Minibinder variants against an archaeal putative nickel-responsive regulator

A methionine side chain projects from a β-strand in the binding site of the target, a putative nickel-responsive regulator from Archaea. The binder is a 71-residue minibinder that lays two helices across this strand and its neighbours.

Target sequence: MTVVSITLPEELLSQFEKFMESRGYYSRSEAFRDAIRNLIAESEINKLGEEKSAATIMITSEYKRKDVENRISEIRHEFDDIIIENIHRHIKDQYCLEILIAEGDSKRLLDLMGRVRGIRGIQQVKAVFMPILES

Starting binder sequence: NEEPYIMELYEQFERLEELQREYAEAKAAGKSEEELKAIKKRMYKVAVKEYLLAKKIVAIMREERRNAANQ

This is the structural model for those sequences.
Amino acid sequence: MTVVSITLPEELLSQFEKFMESRGYYSRSEAFRDAIRNLIAESEINKLGEEKSAATIMITSEYKRKDVENRISEIRHEFDDIIIENIHRHIKDQYCLEILIAEGDSKRLLDLMGRVRGIRGIQQVKAVFMPILES
Amino acid sequence: NEEPYIMELYEQFERLEELQREYAEAKAAGKSEEELKAIKKRMYKVAVKEYLLAKKIVAIMREERRNAANQ
Repeated sequence: MTVVSITLPEELLSQFEKFMESRGYYSRSEAFRDAIRNLIAESEINKLGEEKSAATIMITSEYKRKDVENRISEIRHEFDDIIIENIHRHIKDQYCLEILIAEGDSKRLLDLMGRVRGIRGIQQVKAVFMPILES
Repeated sequence: NEEPYIMELYEQFERLEELQREYAEAKAAGKSEEELKAIKKRMYKVAVKEYLLAKKIVAIMREERRNAANQ
């Protein structure tokens, strides 16, 4: 058994604690272990080795979070070689939705995912990888 | 109109998260390789649907923008 210490933004921890309460977790440690297992399970279906793959990334953030929009734009520029589609939309003045569709080298797609999940101020990131069917 | 497809996309991501939990629970319970593989197949089917829905949403939004620019 290994002890790990992490630092979290105060807002993220507050959101996570509300999520834990709504889902009935017995402890913070249990919730973190479950989150880690779910992330690993996501990787299992998206494990693509050295093959080319496709990825869909859906990002939601608070309405008018210009810092988040700028970060997403910077990432899109850096990964322009693999991002083939993107859509940005303001939803009912409640939140912003960004959808990124990427295709290319699987390891580079995983790098893109890590950069997106590392954006501070994001409400939600949902993503999936799959093999490119046509090749 | 892309709104129904966006709502469906959210639903499919929710289903994927549920299946990911099911996979994690089955693995922790020591389920067989065949049982784990079956769950992964279901996860893959949802992932393909999500990808296709996302492409459809983008296509609809681009078509709407193109039509507005041609007015």

That methionine, target Met58, meets Leu9, Tyr10 and Phe13 of the binder's first helix. The second helix runs from target Ile45, over Val128, Met130 and Ile101, to Glu85 and Arg89. All structures and binding effects here are computed and would need confirming by experiment. Each variant is made from the working design, the best one up to that point, and compared with it.

1. V48Y replaces a valine in helix 2 that rests against target Met130. In the prediction, the substitution appears inconsequential for binding. The tyrosine meets the same methionine, and binder Tyr51 adds a contact with target Ile101. The larger ring seems to offer little that valine does not, and it is not kept.

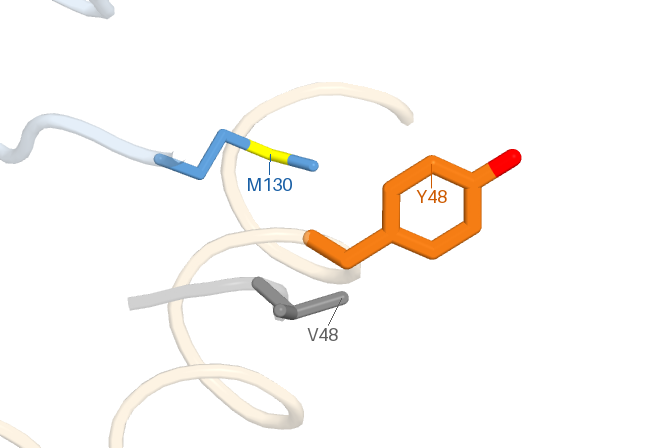
V48Y beside target Met130, with the old side chain in gray, the new one in orange and the target in blue. Throughout, dashed lines are the polar contacts of just the one model drawn; only those that persist from model to model count as bonds in the text.

2. R21K changes a helix 1 arginine that sits near another positive charge, target Arg23. In terms of predicted binding, the variant is on par with the working design. Lys21 makes no lasting contact with the target. Lysine is still positive, so any relief from repulsion is probably small. Arg21 stays.

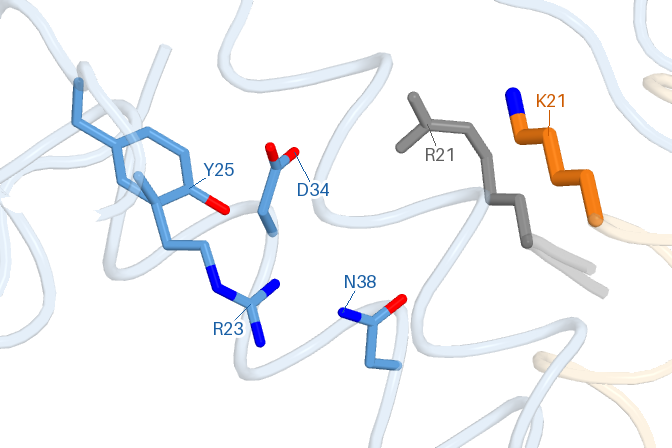
R21K with target Arg23, Tyr25, Asp34 and Asn38.

3. F13E puts glutamate in place of the helix 1 phenylalanine that lies on target Met58, Lys126 and Ala127. The expected effect on affinity is detrimental. The variant cannot be placed reliably on the target, so its contacts are unknown. Trading a ring for a charge probably removes nonpolar packing and adds a group that is costly to bury. Phe13 is retained.

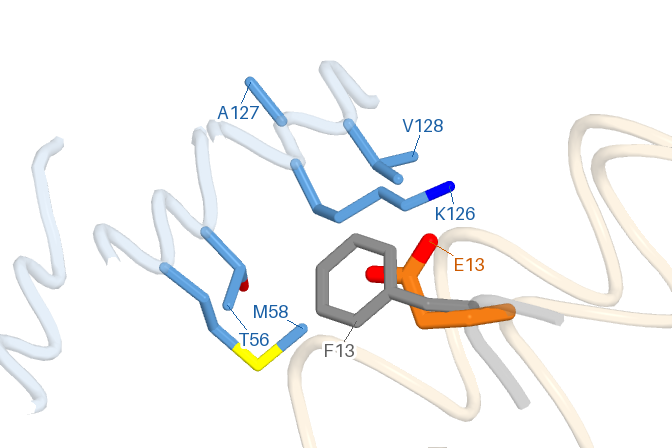
F13E with target Thr56, Met58, Lys126, Ala127 and Val128.

4. L16S and V48L are made together. Leu16 in helix 1 contacts target Val128, and Val48 in helix 2 contacts target Met130. The pair appears beneficial to modelled binding. Ser16 only grazes Val128, while Leu48 stays on Met130. Binder Phe13, Tyr23 and Ala47 gain contacts with target Thr56, Ile45 and Met130, respectively. A smaller residue at 16 may let the helices settle closer, but this variant cannot separate the two effects. Both substitutions enter the working design.

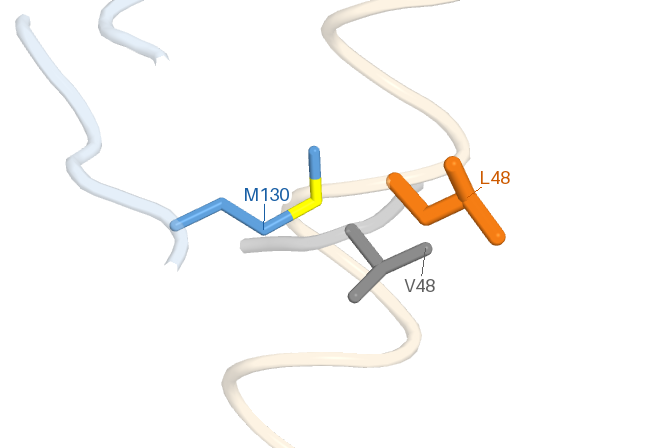
V48L with target Met130.

5. E2D shortens an acidic residue at the start of helix 1 that forms a salt bridge with target Arg89. This is predicted to leave the binder level with the working design. Asp2 keeps the bridge, although binder Ala47 loses touch with target Met130. Either acid can apparently reach the arginine, and Glu2 stays.

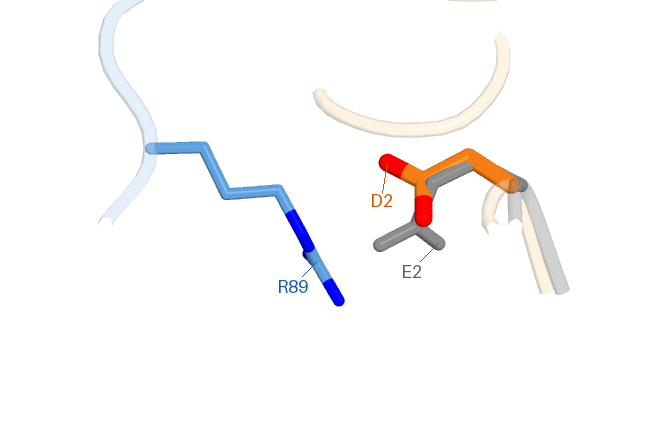
E2D with target Arg89.

6. E50I replaces a helix 2 glutamate that lies against target Val128. The computed effect on affinity is beneficial. Ile50 covers both Thr56 and Val128 of the target. Binder Tyr10 gains a hydrogen bond to target Tyr95 and leaves target Lys126, while binder Ala47 parts from target Met130. A branched hydrocarbon probably suits this uncharged patch better than a carboxylate, which must shed water to sit there. E50I is carried forward.

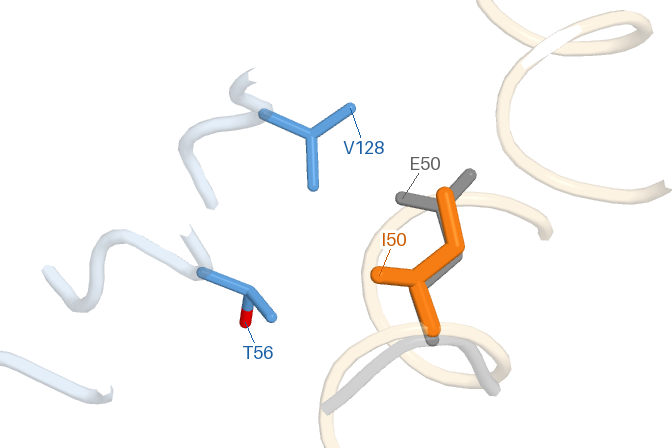
E50I with target Thr56 and Val128.

7. F13L and S16L both fall in helix 1. Phe13 now spans target Thr56, Met58, Lys126, Ala127 and Val128, and Ser16 just brushes Val128. Together they appear detrimental to predicted binding. Leu13 reaches only Met58 and Lys126, while Leu16 presses on Val128. Binder Tyr10 loses target Met58 and Tyr95, and binder Ala47 loses Val128. The missing ring, the restored bulk at 16 or both could be responsible. Neither substitution is kept.

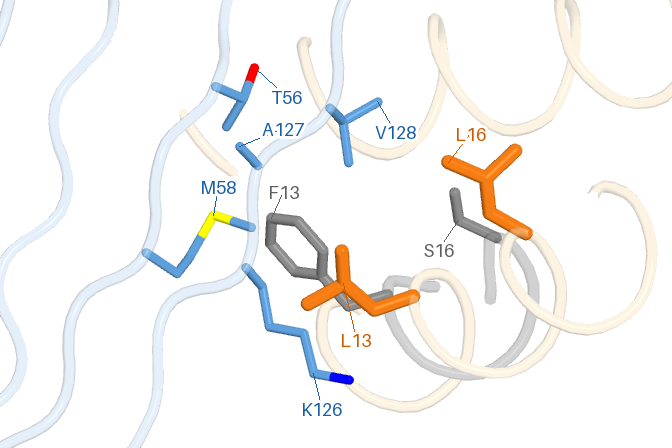
F13L and S16L with target Thr56, Met58, Lys126, Ala127 and Val128.

8. I57T puts a smaller, more polar residue where helix 2 meets target Ile99. For binding the target, the variant is expected to match the working design. Thr57 still touches Ile99, now joined by binder Val58. Binder Glu3 pairs with target Lys92, and binder Tyr10 moves its hydrogen bond from target Tyr95 to Thr60. Threonine's branched shape may preserve enough of the packing. Ile57 stays.

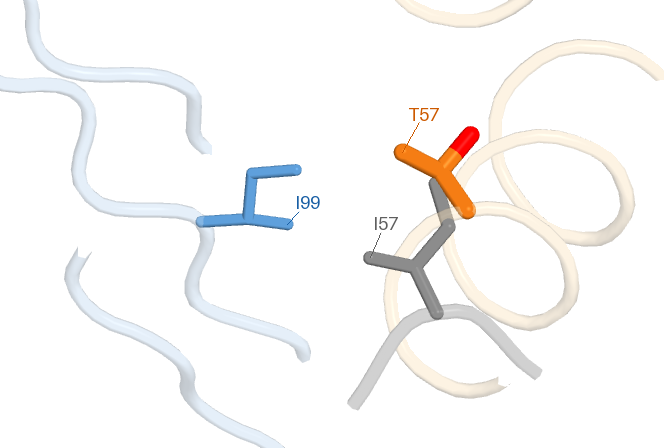
I57T with target Ile99.

9. R62H replaces a helix 2 arginine that forms a salt bridge with target Glu85. No effect on affinity is expected. His62 makes only glancing contact with target Glu85, Asn86 and Ile87. The bridge seems to contribute little, perhaps because water competes for both charges. The working design keeps Arg62.

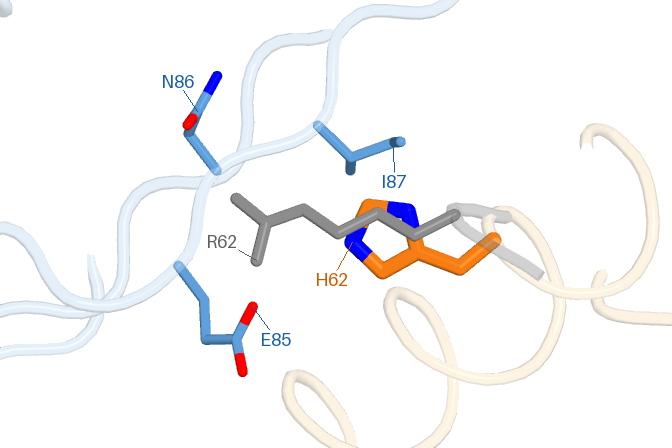
R62H with target Glu85, Asn86 and Ile87.

10. K40S removes a lysine early in helix 2 that pairs with target Glu44. The substitution appears inconsequential for computed binding. Ser40 has no persistent partner on the target, which suggests that this outlying salt bridge is also dispensable. Lys40 stays.

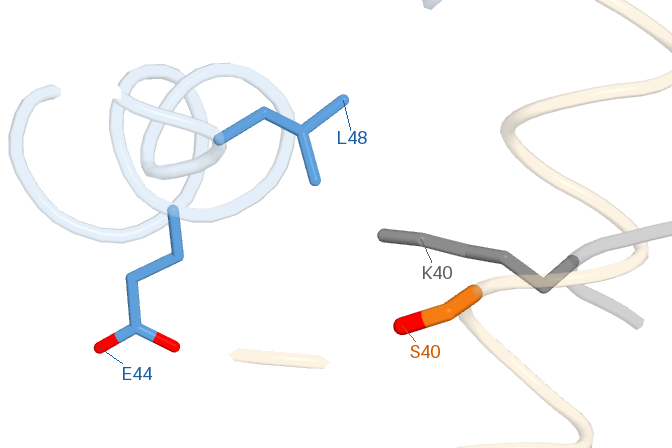
K40S with target Glu44 and Leu48.

11. L48V returns binder Leu48, which lies on target Met130, to valine. In modelled binding, the variant is on par with the working design. Valine holds the same contact, so leucine's extra carbon seems unnecessary. This points to L16S as the likelier source of the gain in variant 4, although the background now includes E50I. Leu48 remains.

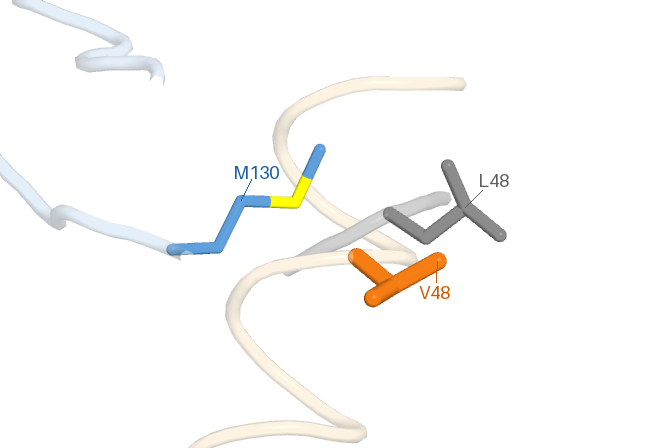
L48V with target Met130.

12. V58I adds a carbon to a helix 2 valine that touches target Glu85 and Ile87. The predicted effect on affinity is beneficial. Binder Ile58 sits against target Ile87 and Ile101 and no longer leans on Glu85, while binder Phe13 loses target Thr56. The longer branch probably fills the nonpolar space between the two target isoleucines more fully. V58I joins the working design.

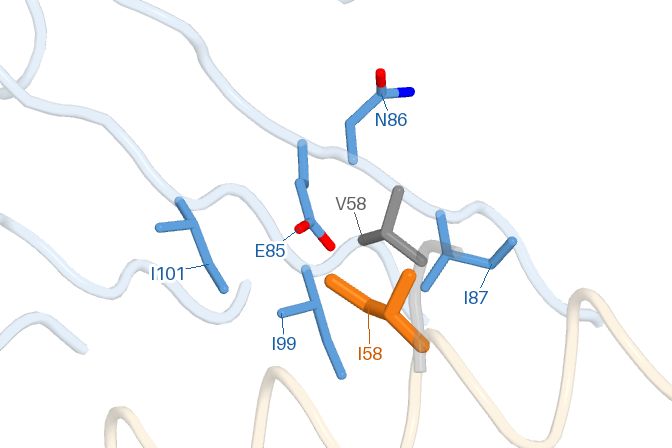
V58I with target Glu85, Asn86, Ile87, Ile99 and Ile101.

13. L48V again shortens the leucine on target Met130, this time with Ile58 in the binder. It appears to make no difference to predicted binding. Val48 keeps the methionine contact, and binder Glu64 loses its salt bridge to target Arg89. A small nonpolar side chain again seems sufficient here. The working design is unchanged.

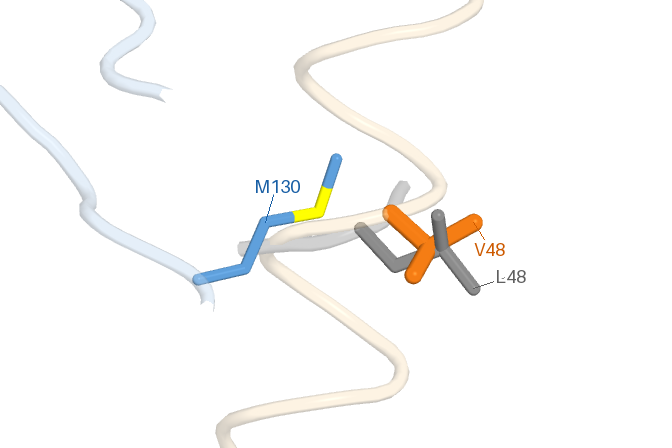
L48V beside target Met130.

14. Y10L and Q20E are combined in helix 1. Tyr10 lies on target Met58 and hydrogen-bonds to target Tyr95, while Gln20 scarcely reaches target Ala127. The pair is predicted to make the binder inferior to the working design. Leu10 still meets Met58, but Glu20 has no stable contact. Binder Ile6, Leu9 and Tyr23 come away from target Leu97, Met58 and Ile45, respectively, though binder Ile58 gains target Ile99. Helix 1 seems to loosen along its length, whether from the lost ring, the new charge or both. Neither is adopted.

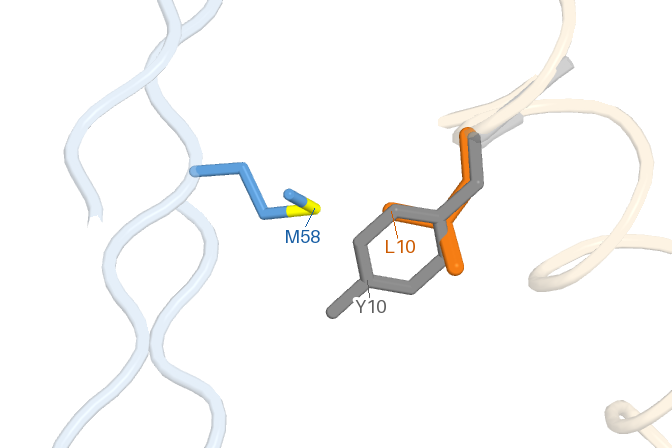
Y10L with target Met58, the old binder laid onto the new pose.

15. I50Y places an aromatic ring where binder Ile50 covers target Thr56 and Val128. No change in affinity is expected. Tyr50 keeps both contacts and hydrogen-bonds to the backbone of target Lys126, and the binder shifts. Its Tyr10 trades target Tyr95 for Gln124 and Lys126, and its Ser16 settles on Val128. Meanwhile, binder Phe13 leaves target Met58, and binder Glu17 loses its salt bridge to Lys126. The gains and losses plausibly cancel, and Ile50 stays.

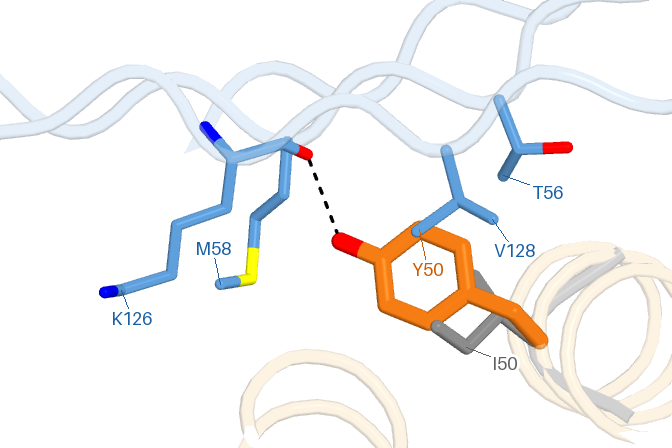
I50Y with target Thr56, Met58, Lys126 and Val128.

16. F13Y and A47F enlarge a residue on each helix. Phe13 contacts target Met58, Lys126, Ala127 and Val128, and Ala47 also touches Val128. The combination appears detrimental to computed binding. Tyr13 keeps those partners and hydrogen-bonds to the backbone of target Thr56, while Phe47 spreads over target Ala54, Val128, Phe129 and Met130. However, binder Tyr10, Tyr23 and Leu48 lose target Tyr95, Ile45 and Met130, respectively. The added bulk may displace other parts of the binder, but the contacts do not clearly explain the result or single out either substitution. Both are dropped.

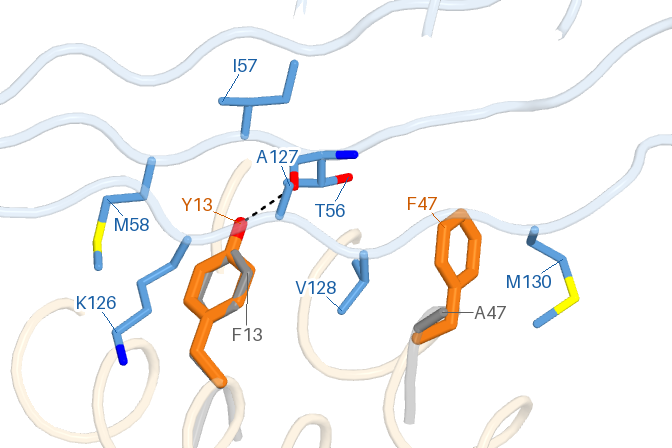
F13Y and A47F with target Thr56, Ile57, Met58, Lys126, Ala127, Val128 and Met130.

17. K55R changes a helix 2 lysine that pairs with target Glu85 and lies along target Ile101. In terms of predicted binding, the variant equals the working design. Arg55 keeps both interactions, probably because it too carries a positive charge on a long stem. Binder Tyr44 gains target Leu48, and binder Glu64 loses its bridge to target Arg89. Lys55 is retained.

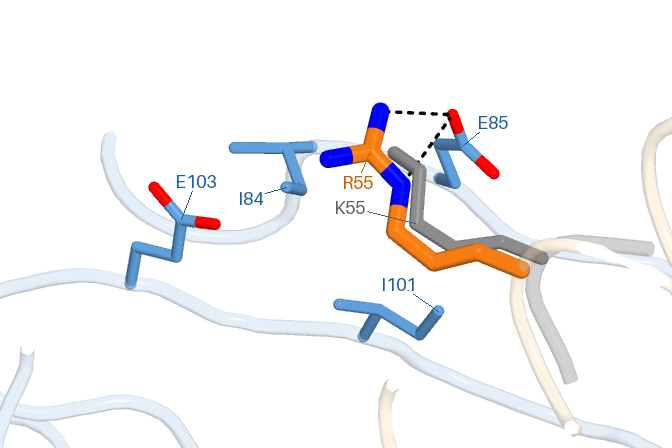
K55R with target Ile84, Glu85, Ile101 and Glu103.

The best design overall is variant 12, which carries L16S, V48L, E50I and V58I. It is predicted to bind far better than the starting design, and its interface is modelled with confidence.

Final binder sequence: NEEPYIMELYEQFERSEELQREYAEAKAAGKSEEELKAIKKRMYKVALKIYLLAKKIIAIMREERRNAANQ

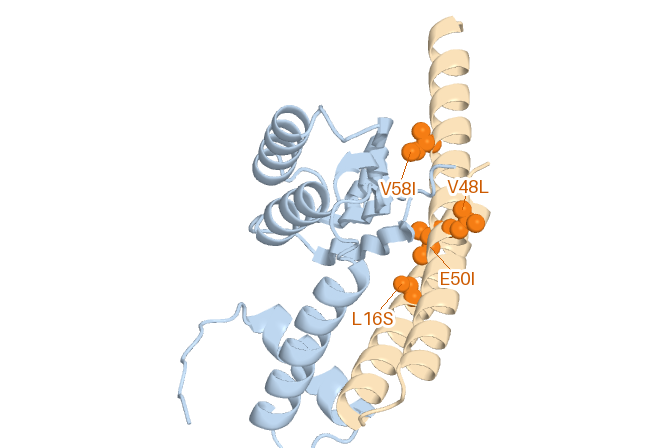
The whole final complex, with the target in pale blue, the binder in pale orange and the side chains that differ from the start as orange spheres.

The predictions favor a closely fitted nonpolar face across the target's strands. On helix 1, that means Phe13 over target Met58 and Lys126 to Val128, supported by binder Ile6, Leu9 and Tyr10, and probably a small residue such as serine at 16. On helix 2, position 50 does better with isoleucine or tyrosine than with glutamate against target Thr56 and Val128. Position 58 does better with isoleucine than with valine, reaching target Ile87 and Ile101.

Other binder positions are more tolerant in the models. Valine, leucine and tyrosine all serve at 48, and threonine can stand in at 57. Swaps that keep the charge at 2, 21 or 55 change little, as does losing the salt bridge at 40 or 62.

The predictions argue most directly against glutamate at binder positions 13 and 50. They also disfavor F13L with S16L, Y10L with Q20E, and F13Y with A47F, although each of these is assessed only as a pair. The cautious choice is to keep the rings at 10 and 13 as they are and to avoid extra bulk at 16 and 47, beside target Val128.